Researcher: The target is a DUF2924 domain-containing protein from Deinococcus.

Target sequence: MNIDIDFEVYKALTAELHDEHDTYNNVIRRLLGLHPSAQPAAAGPQASWFGYDVTLPVGTQLRTSYKKTERIGTVKADGLELDGEVYPSLSAAAISIVGQNTNGWTFWKYHDAATRSWKPMMALR

Starting binder: QNYLNYEDGREIAKEIVKQGGELGRLAQIAVDKYNKYEKSDSDADYHEYMKAIDRINDVIYERQQ

A model of the two together, with the target as the first chain:
């Protein structure tokens, strides 16, 4: 749902943002005396263990298929969880599957909403 | 940026071969390694294919720096 507002209103709403994680919807809800949206919000906790200035939300699923077997890893705050074990890097998780040195940035894929496709993690760098 | 992954990299590499140049040559190597793997069904040949894909992605990355 969208509404049209003029620049003066836009500036006033912008001045009411608490920080870079706040939203205009929450500003409007506060001004109207409504409770904060149950679904709101800003991004949840973020993981940055990847390096290369890459961050992803905790809980993000990464996928791969090796020898026709699909594997899914879950992003945690401190690594990629695979089968109950957390690996400190994409490559460490990939090596646990492949059994030799493996480039985790090519091996693991993320879902890119803009293209609706799975892309290698290297595309985020 | 159209980095390759290992799962469908052979098919994407076939398209890159048509472009020619350095990437086309590297892509032909990846296709050839995958074709060898298809015949041998060996882990070693698959890993050589993976290295060839990594090489293509390294060149793509370097060109963007």
């Amino acid at each position: 749902m969208n509404i049209d507002i003029d620049f003066e209103v836009y500036k006033a709403l912008t001045a009411e943002l608490h920080d870079e994680h706040d939203t205009y919807n929450n500003v409007i809800r506060r001004l109207l005396g409504l409770h904060p949206s149950a679904q709101p919000a800003a991004a949840g906790p973020q993981a940055s263990w990847f390096g290369y200035d890459v961050t992803l939300p905790v809980g993000t699923q990464l996928r791969t298929s090796y020898k026709k077997t699909e594997r899914i890893g879950t992003v945690k705050a401190d690594g990629l969880e695979l089968d109950g074990e957390v690996y400190p890097s994409l490559s460490a998780a990939a090596i646990s599957i492949v059994g030799q040195n493996t480039n985790g940035w090519t091996f693991w894929k993320y879902h890119d909403a803009a293209t609706r496709s799975w892309k290698p993690m290297m595309a985020l760098r | 940026q159209n980095y390759l992954n290992y799962e469908d990299g052979r098919e994407i590499a076939k398209e890159i071969v048509k472009q020619g140049g350095e990437l086309g040559r590297l892509a032909q190597i990846a296709v050839d390694k995958y074709n060898k793997y298809e015949k041998s069904d060996s882990d070693a040949d698959y890993h050589e294919y993976m290295k060839a894909i990594d090489r293509i992605n390294d060149v793509i990355y370097e060109r963007q720096q």

Modeller: Every structure and binding effect discussed here is predicted, not measured.

Researcher: True or false: Y3F+Y6N+D54Y strengthens binding to the target.

Modeller: False; predicted binding is far weaker, with no reliable bound arrangement. In the starting binder, loop residue Tyr3 rests against the target's Met122 and Ala123, and Tyr6 against its Thr106 and Phe107. Asp54, in the binder's third helix, only grazes target Asn103 and Thr106. Losing the ring at 6 or adding one at 54 could hurt, but the swaps can't be separated.

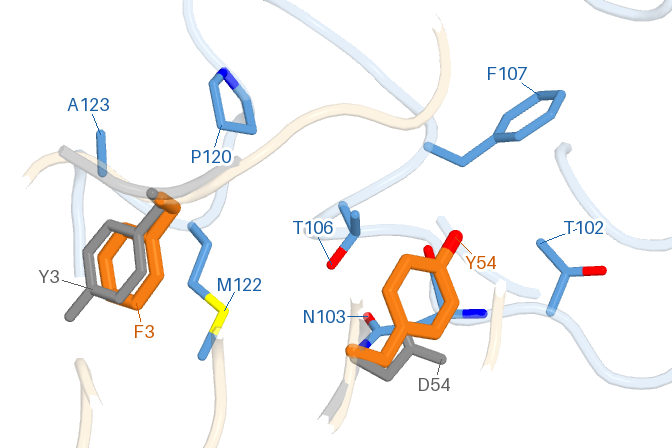
Y3F and D54Y overlaid on the earlier pose near target Thr106, Phe107 and Met122, with old side chains gray, new ones orange and target residues blue. Each close-up shows one of several predicted models, with close polar atoms joined by dashes; the description keeps to bonds found in a majority of the models.

Researcher: I'm tempted to drop E7Y+D54Y from the panel. Would that mean missing a better binder?

Modeller: No, drop it; predicted binding falls steeply and no convincing complex emerges. The binder's Glu7 forms a salt bridge with target Lys109 and a hydrogen bond to the backbone of target Ser65. Tyrosine cannot supply that charge, though Tyr54 may share the blame.

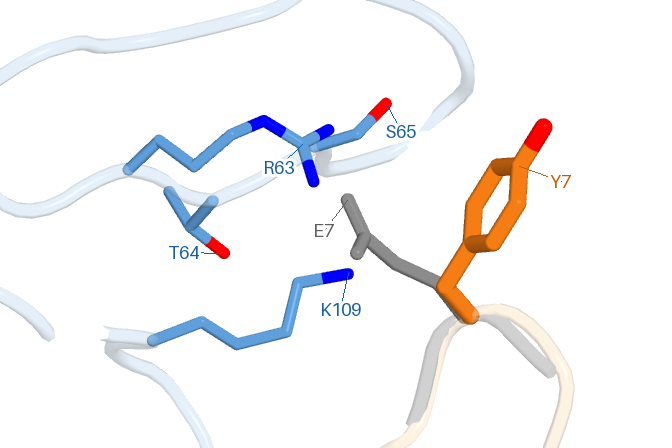
E7Y overlaid on the earlier pose beside target Arg63, Ser65 and Lys109.

Researcher: How would you describe the impact of D54Y+N57F on binding?

Modeller: Strongly negative, most likely, and the placement is again uncertain. The binder's Asn57 lay against target Met122. Two large rings replacing small polar side chains may crowd this face of the third helix.

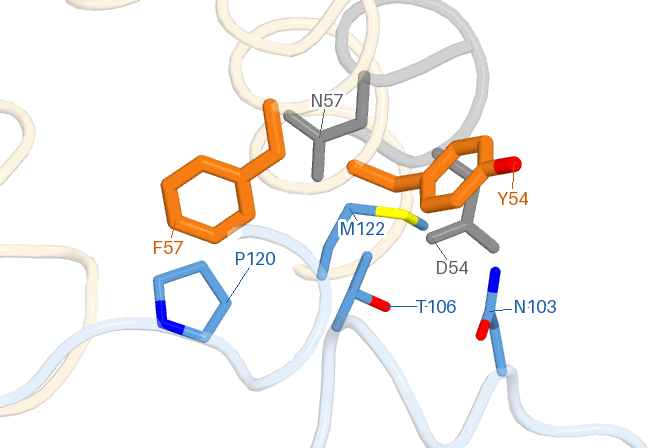
D54Y and N57F with target Asn103, Thr106 and Met122.

Researcher: True or false: Y3M strengthens binding.

Modeller: False; predicted binding is essentially unchanged. The binder's Met3 keeps contact with target Met122 but loses Ala123. A flexible hydrophobic chain seems an adequate substitute for tyrosine here.

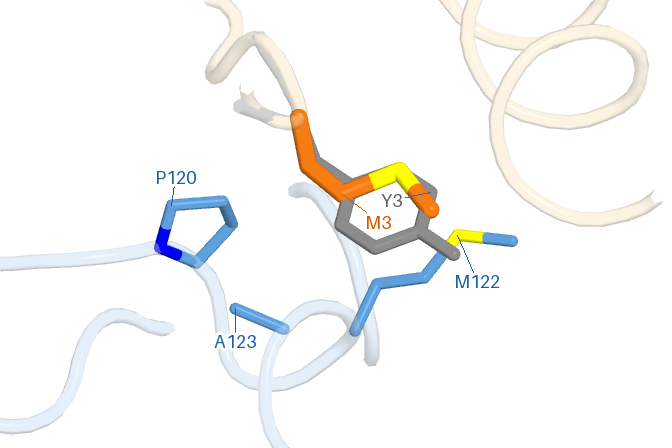
Y3M beside target Pro120, Met122 and Ala123.

Researcher: Would dropping N5Y+H47L mean missing a better binder?

Modeller: No; predicted binding declines. The binder's Tyr5 touches target Lys109, as Asn5 did. In the third helix, Leu47 still meets target Gln100 but gives up the histidine's hydrogen bonds to Tyr66 and Gln100 and its contact with Val98. The binder's Glu7 also loses its bond to Ser65. Either swap could be responsible.

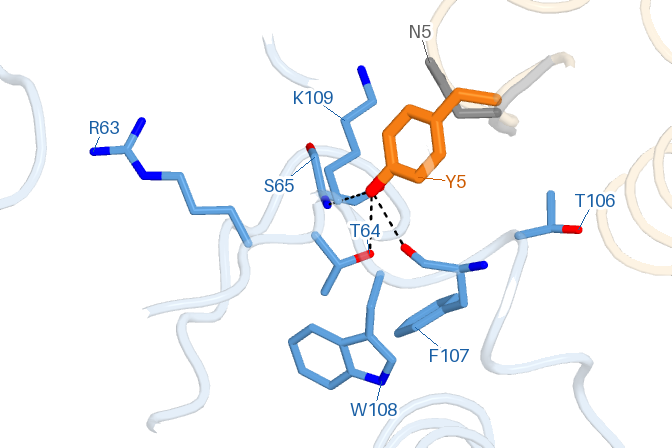
N5Y with target Ser65, Thr106 and Lys109 among its neighbors.

Researcher: What is the impact of Y3E+D43L+D54Y?

Modeller: Very negative, most likely, with no dependable docking. The binder's Glu3 brings charge to the nonpolar Met122 and Ala123 patch, and Leu43 cannot make Asp43's salt bridge with target Lys67. Tyr54 is common to all the severe losses so far, but never appears alone.

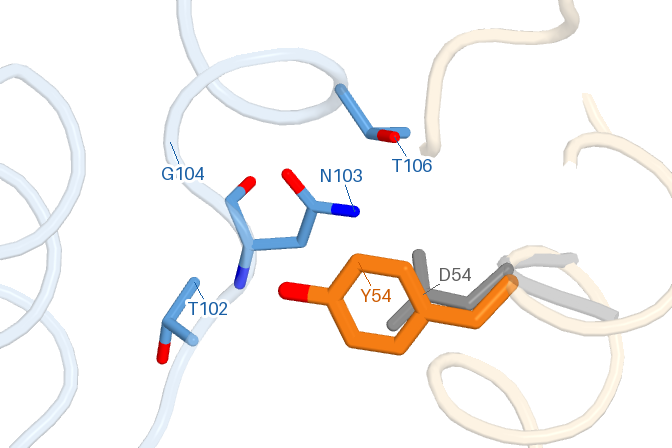
D54Y overlaid on the earlier pose near target Thr102, Asn103 and Thr106.

Researcher: True or false: Y3F alone strengthens binding.

Modeller: True, predicted binding improves, and this mutant becomes the running best. The binder's Phe3 keeps both target Met122 and Ala123, although its Tyr61 loses touch with Met122. Shedding the hydroxyl plausibly suits this nonpolar patch. The first mutant's loss therefore probably came from its other swaps.

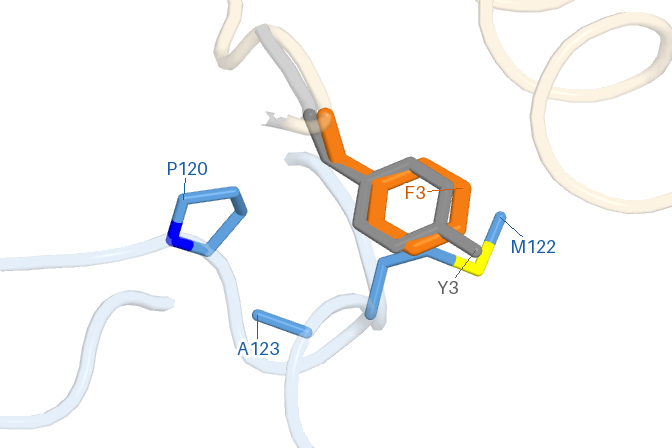
Y3F beside target Pro120, Met122 and Ala123.

Researcher: Suppose I drop N5A+Y49F, made on that running best. Would I miss a better binder?

Modeller: Yes, keep it; it is predicted to bind better, and both swaps carry forward. The binder's Ala5 touches target Pro120 as well as Lys109. Along the same loop, Tyr6 gains a backbone-to-backbone hydrogen bond with target Thr106, Glu7 settles against Lys109, and Asp8 forms a salt bridge to it. The binder's His47 loses its hydrogen bonds and its Val98 contact.

Position 49, in the third helix, has no lasting target contact with either ring. The smaller alanine may let the loop sit closer, but an indirect contribution from Phe49 remains possible.

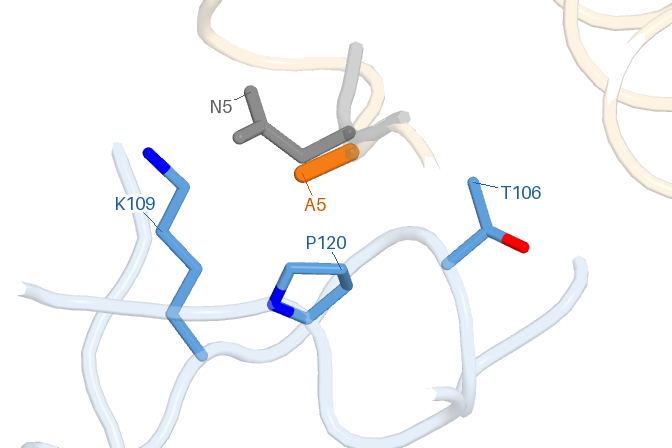
N5A with target Thr106, Lys109 and Pro120.

Researcher: How would you describe the impact of A5N+Y6F?

Modeller: Negative, most likely. The binder's restored Asn5 keeps Lys109 and Pro120. Phe6 keeps target Thr106 and Phe107 but loses Thr102, Asn103 and the backbone hydrogen bond, and Glu7 no longer lies against Lys109. New contacts from the binder's Asp54 and Tyr61 evidently don't compensate. Tyrosine's hydroxyl may help it reach those polar residues, though undoing the alanine could also matter.

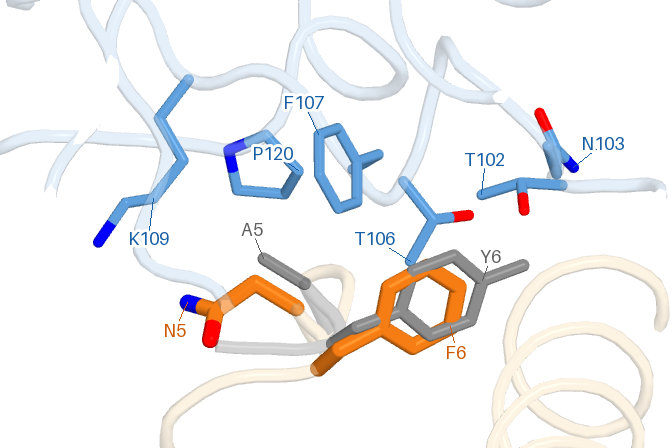
A5N and Y6F with target Thr102, Asn103, Thr106, Phe107 and Lys109.

Researcher: True or false: E7S+I53S strengthens binding.

Modeller: False; predicted binding is much weaker, and the binder finds no trustworthy position. Its Ser7 is short and neutral, so it cannot form a salt bridge with target Lys109. Ile53 only brushed target Thr106, but serine there might also destabilize the binder's third helix.

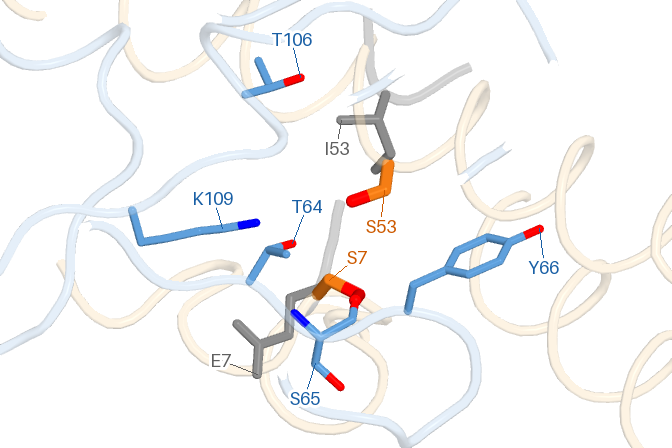
E7S and I53S with target Ser65, Thr106 and Lys109.

Researcher: If I drop E7Y on its own, do I miss a better binder?

Modeller: No; predicted binding declines sharply. The binder's Tyr7 lies against target Thr64, Ser65 and Lys109, but the salt bridge is gone, and Ala5 loses Pro120. This single swap suggests that mere contact cannot replace the negative charge.

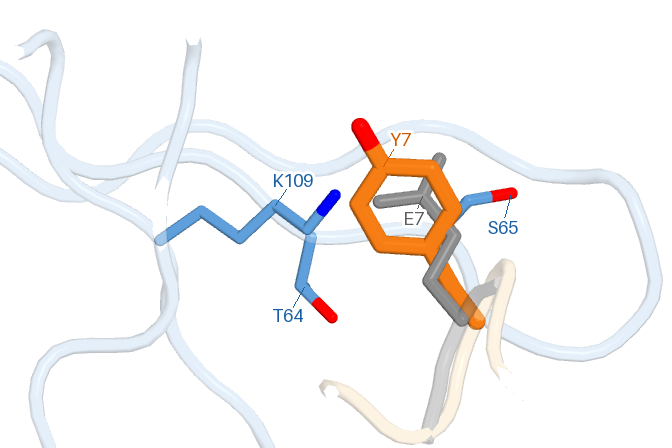
E7Y beside target Thr64, Ser65 and Lys109.

Researcher: What impact does Y46R have?

Modeller: A large negative one, most likely. Tyr46, in the binder's third helix, rested on target Tyr66, whereas arginine finds no stable partner. The binder moves on the target, and its Tyr6 loses the backbone bond to Thr106. The aromatic pairing probably helps position the whole binder.

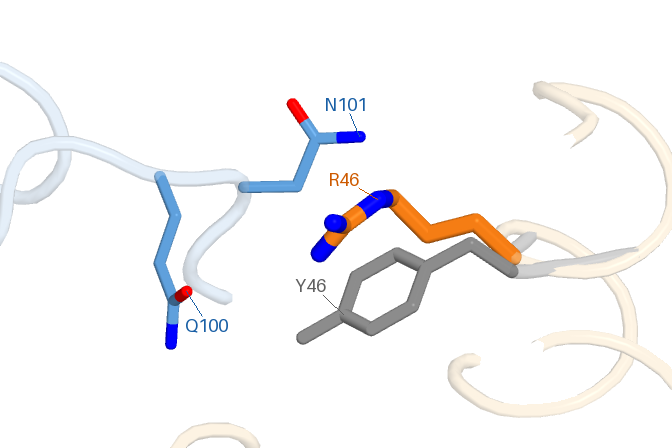
Y46R near target Gln100 and Asn101, with the old binder overlaid on the new pose.

Researcher: True or false: Q19E strengthens binding.

Modeller: False; predicted binding stays about the same, so the running best stands. Position 19, in the binder's first helix, makes no persistent target contact with either side chain, which fits the added charge mattering little.

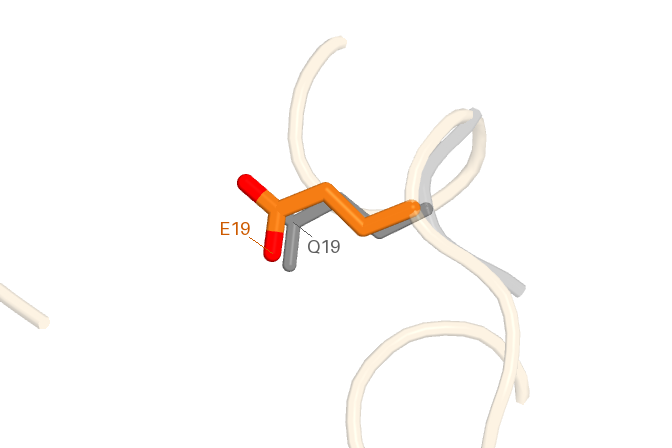
Q19E, with no target residue close enough to be drawn.

Researcher: I'm tempted to drop L4W. Would I miss a better binder?

Modeller: No, drop it; predicted binding weakens. Like leucine, the binder's Trp4 only skims target Thr106 and Pro120. Elsewhere, its Glu7 and His47 regain hydrogen bonds to Ser65 and Gln100, and Tyr46 reaches target Lys67. These contacts don't explain the decline.

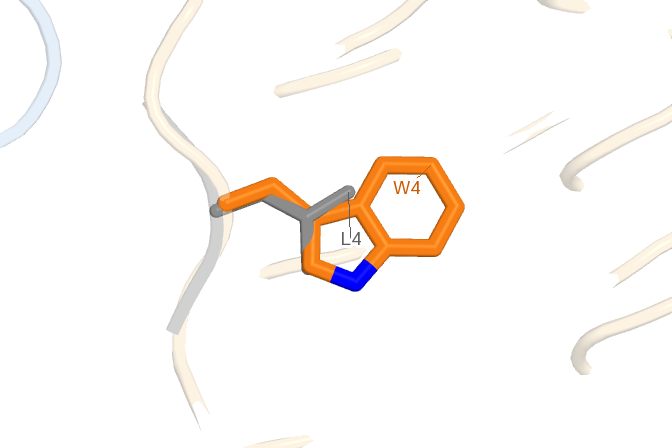
L4W, with no target residue near enough to be shown.

Researcher: How would you describe the impact of E7P+M50K+D54W?

Modeller: Severely negative, most likely, with no credible bound structure. In the binder, Pro7 removes the charge facing Lys109 and constrains the loop, Lys50 replaces a methionine that touched target Gln100, and Trp54 adds bulk near Asn103 and Thr106. Losing Glu7 might suffice, judging from E7Y.

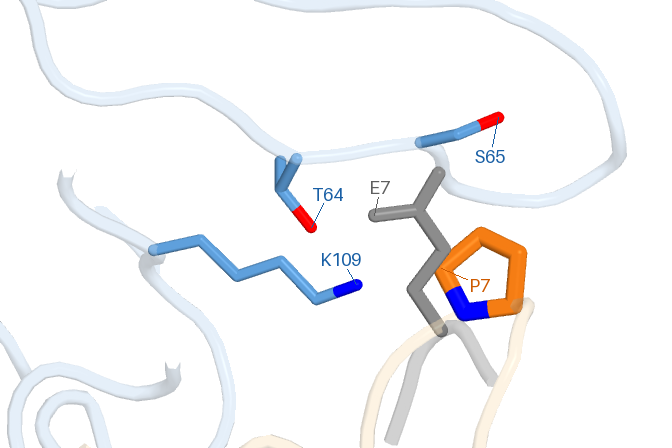
E7P overlaid on the earlier pose beside target Thr64, Ser65 and Lys109.

Researcher: True or false: N2P+Q19E+D54N strengthens binding.

Modeller: True, predicted binding improves, and all three swaps enter the running best. Binder positions 2 and 19 make no steady contact before or after, Asn54 grazes target Asn103 and Thr106 as aspartate did, and His47 loses Gln100. The contacts offer no clear explanation. Q19E alone was neutral, so proline may stiffen the loop, or removing the charge at 54 may help.

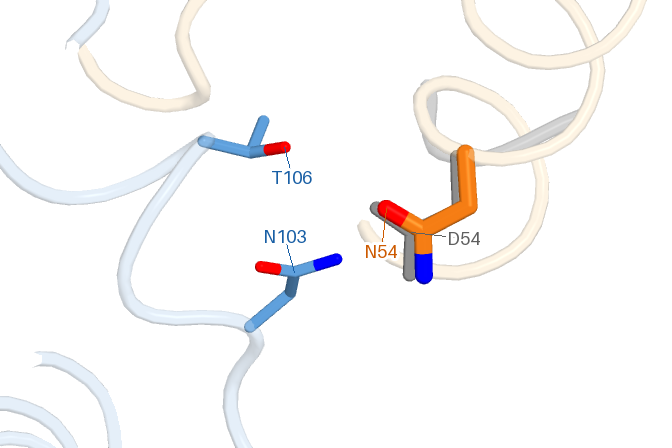
D54N beside target Asn103 and Thr106.

Researcher: Would dropping M50S mean missing a better binder?

Modeller: No, it is predicted to bind about the same, and methionine stays. The binder's Met50 lies against target Gln100 and Thr102, while the shorter serine holds neither. Those contacts seem dispensable.

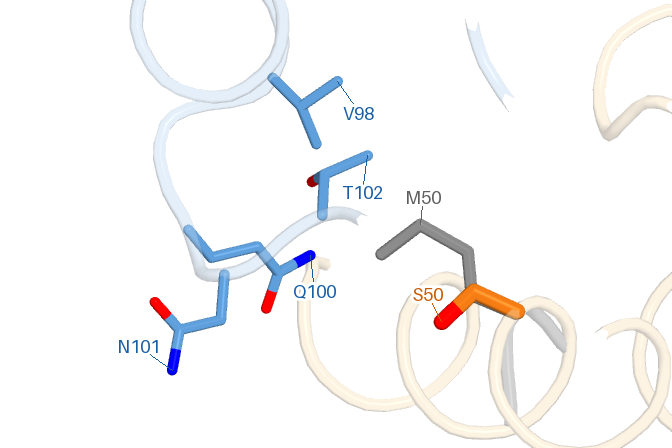
M50S near target Val98, Gln100 and Thr102.

Researcher: Which design comes out best overall?

Modeller: The one carrying N2P+Y3F+N5A+Q19E+Y49F+D54N. It is predicted to bind far better than the start, with a confidently modelled interface.

Final binder: QPFLAYEDGREIAKEIVKEGGELGRLAQIAVDKYNKYEKSDSDADYHEFMKAINRINDVIYERQQ

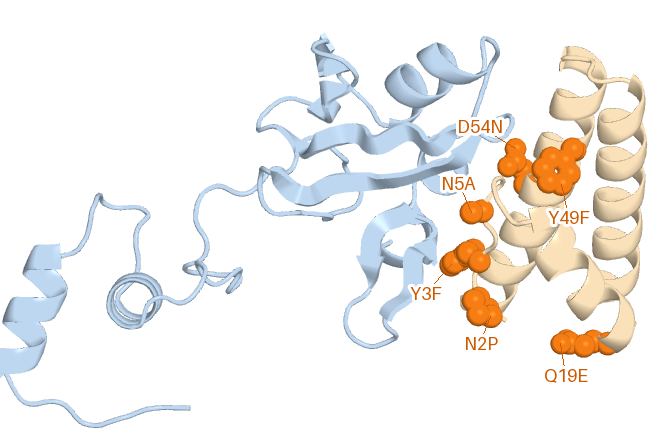
The final complex, with the target pale blue, the binder pale orange and side chains that differ from the start as orange spheres.

Researcher: What does this target want from a binder?

Modeller: The predictions favor a closely fitted N-terminal loop backed by an aromatic residue in the third helix. In the loop, they favor hydrophobic Phe3 against target Met122, small Ala5 by Lys109 and Pro120, and Tyr6 across Thr102, Asn103, Thr106 and Phe107, with its backbone bonded to Thr106. The evidence for positions 5 and 6 comes from combined swaps. Acidic side chains suit the target's basic patch: in the final model, Glu7 pairs with Arg63 and Lys109, and Asp8 with Lys109.

In the helix, the predictions favor Tyr46 against target Tyr66 and Val98. The binder's Asp43 adds a backbone hydrogen bond with Gln100, while Met50 looks replaceable and His47's early hydrogen bonds prove unnecessary.

They argue against replacing the binder's Glu7, putting arginine at 46 or putting tryptophan at 4. Large rings at 54 are also suspect, although they always came with other swaps, so a small polar residue is the safer choice there.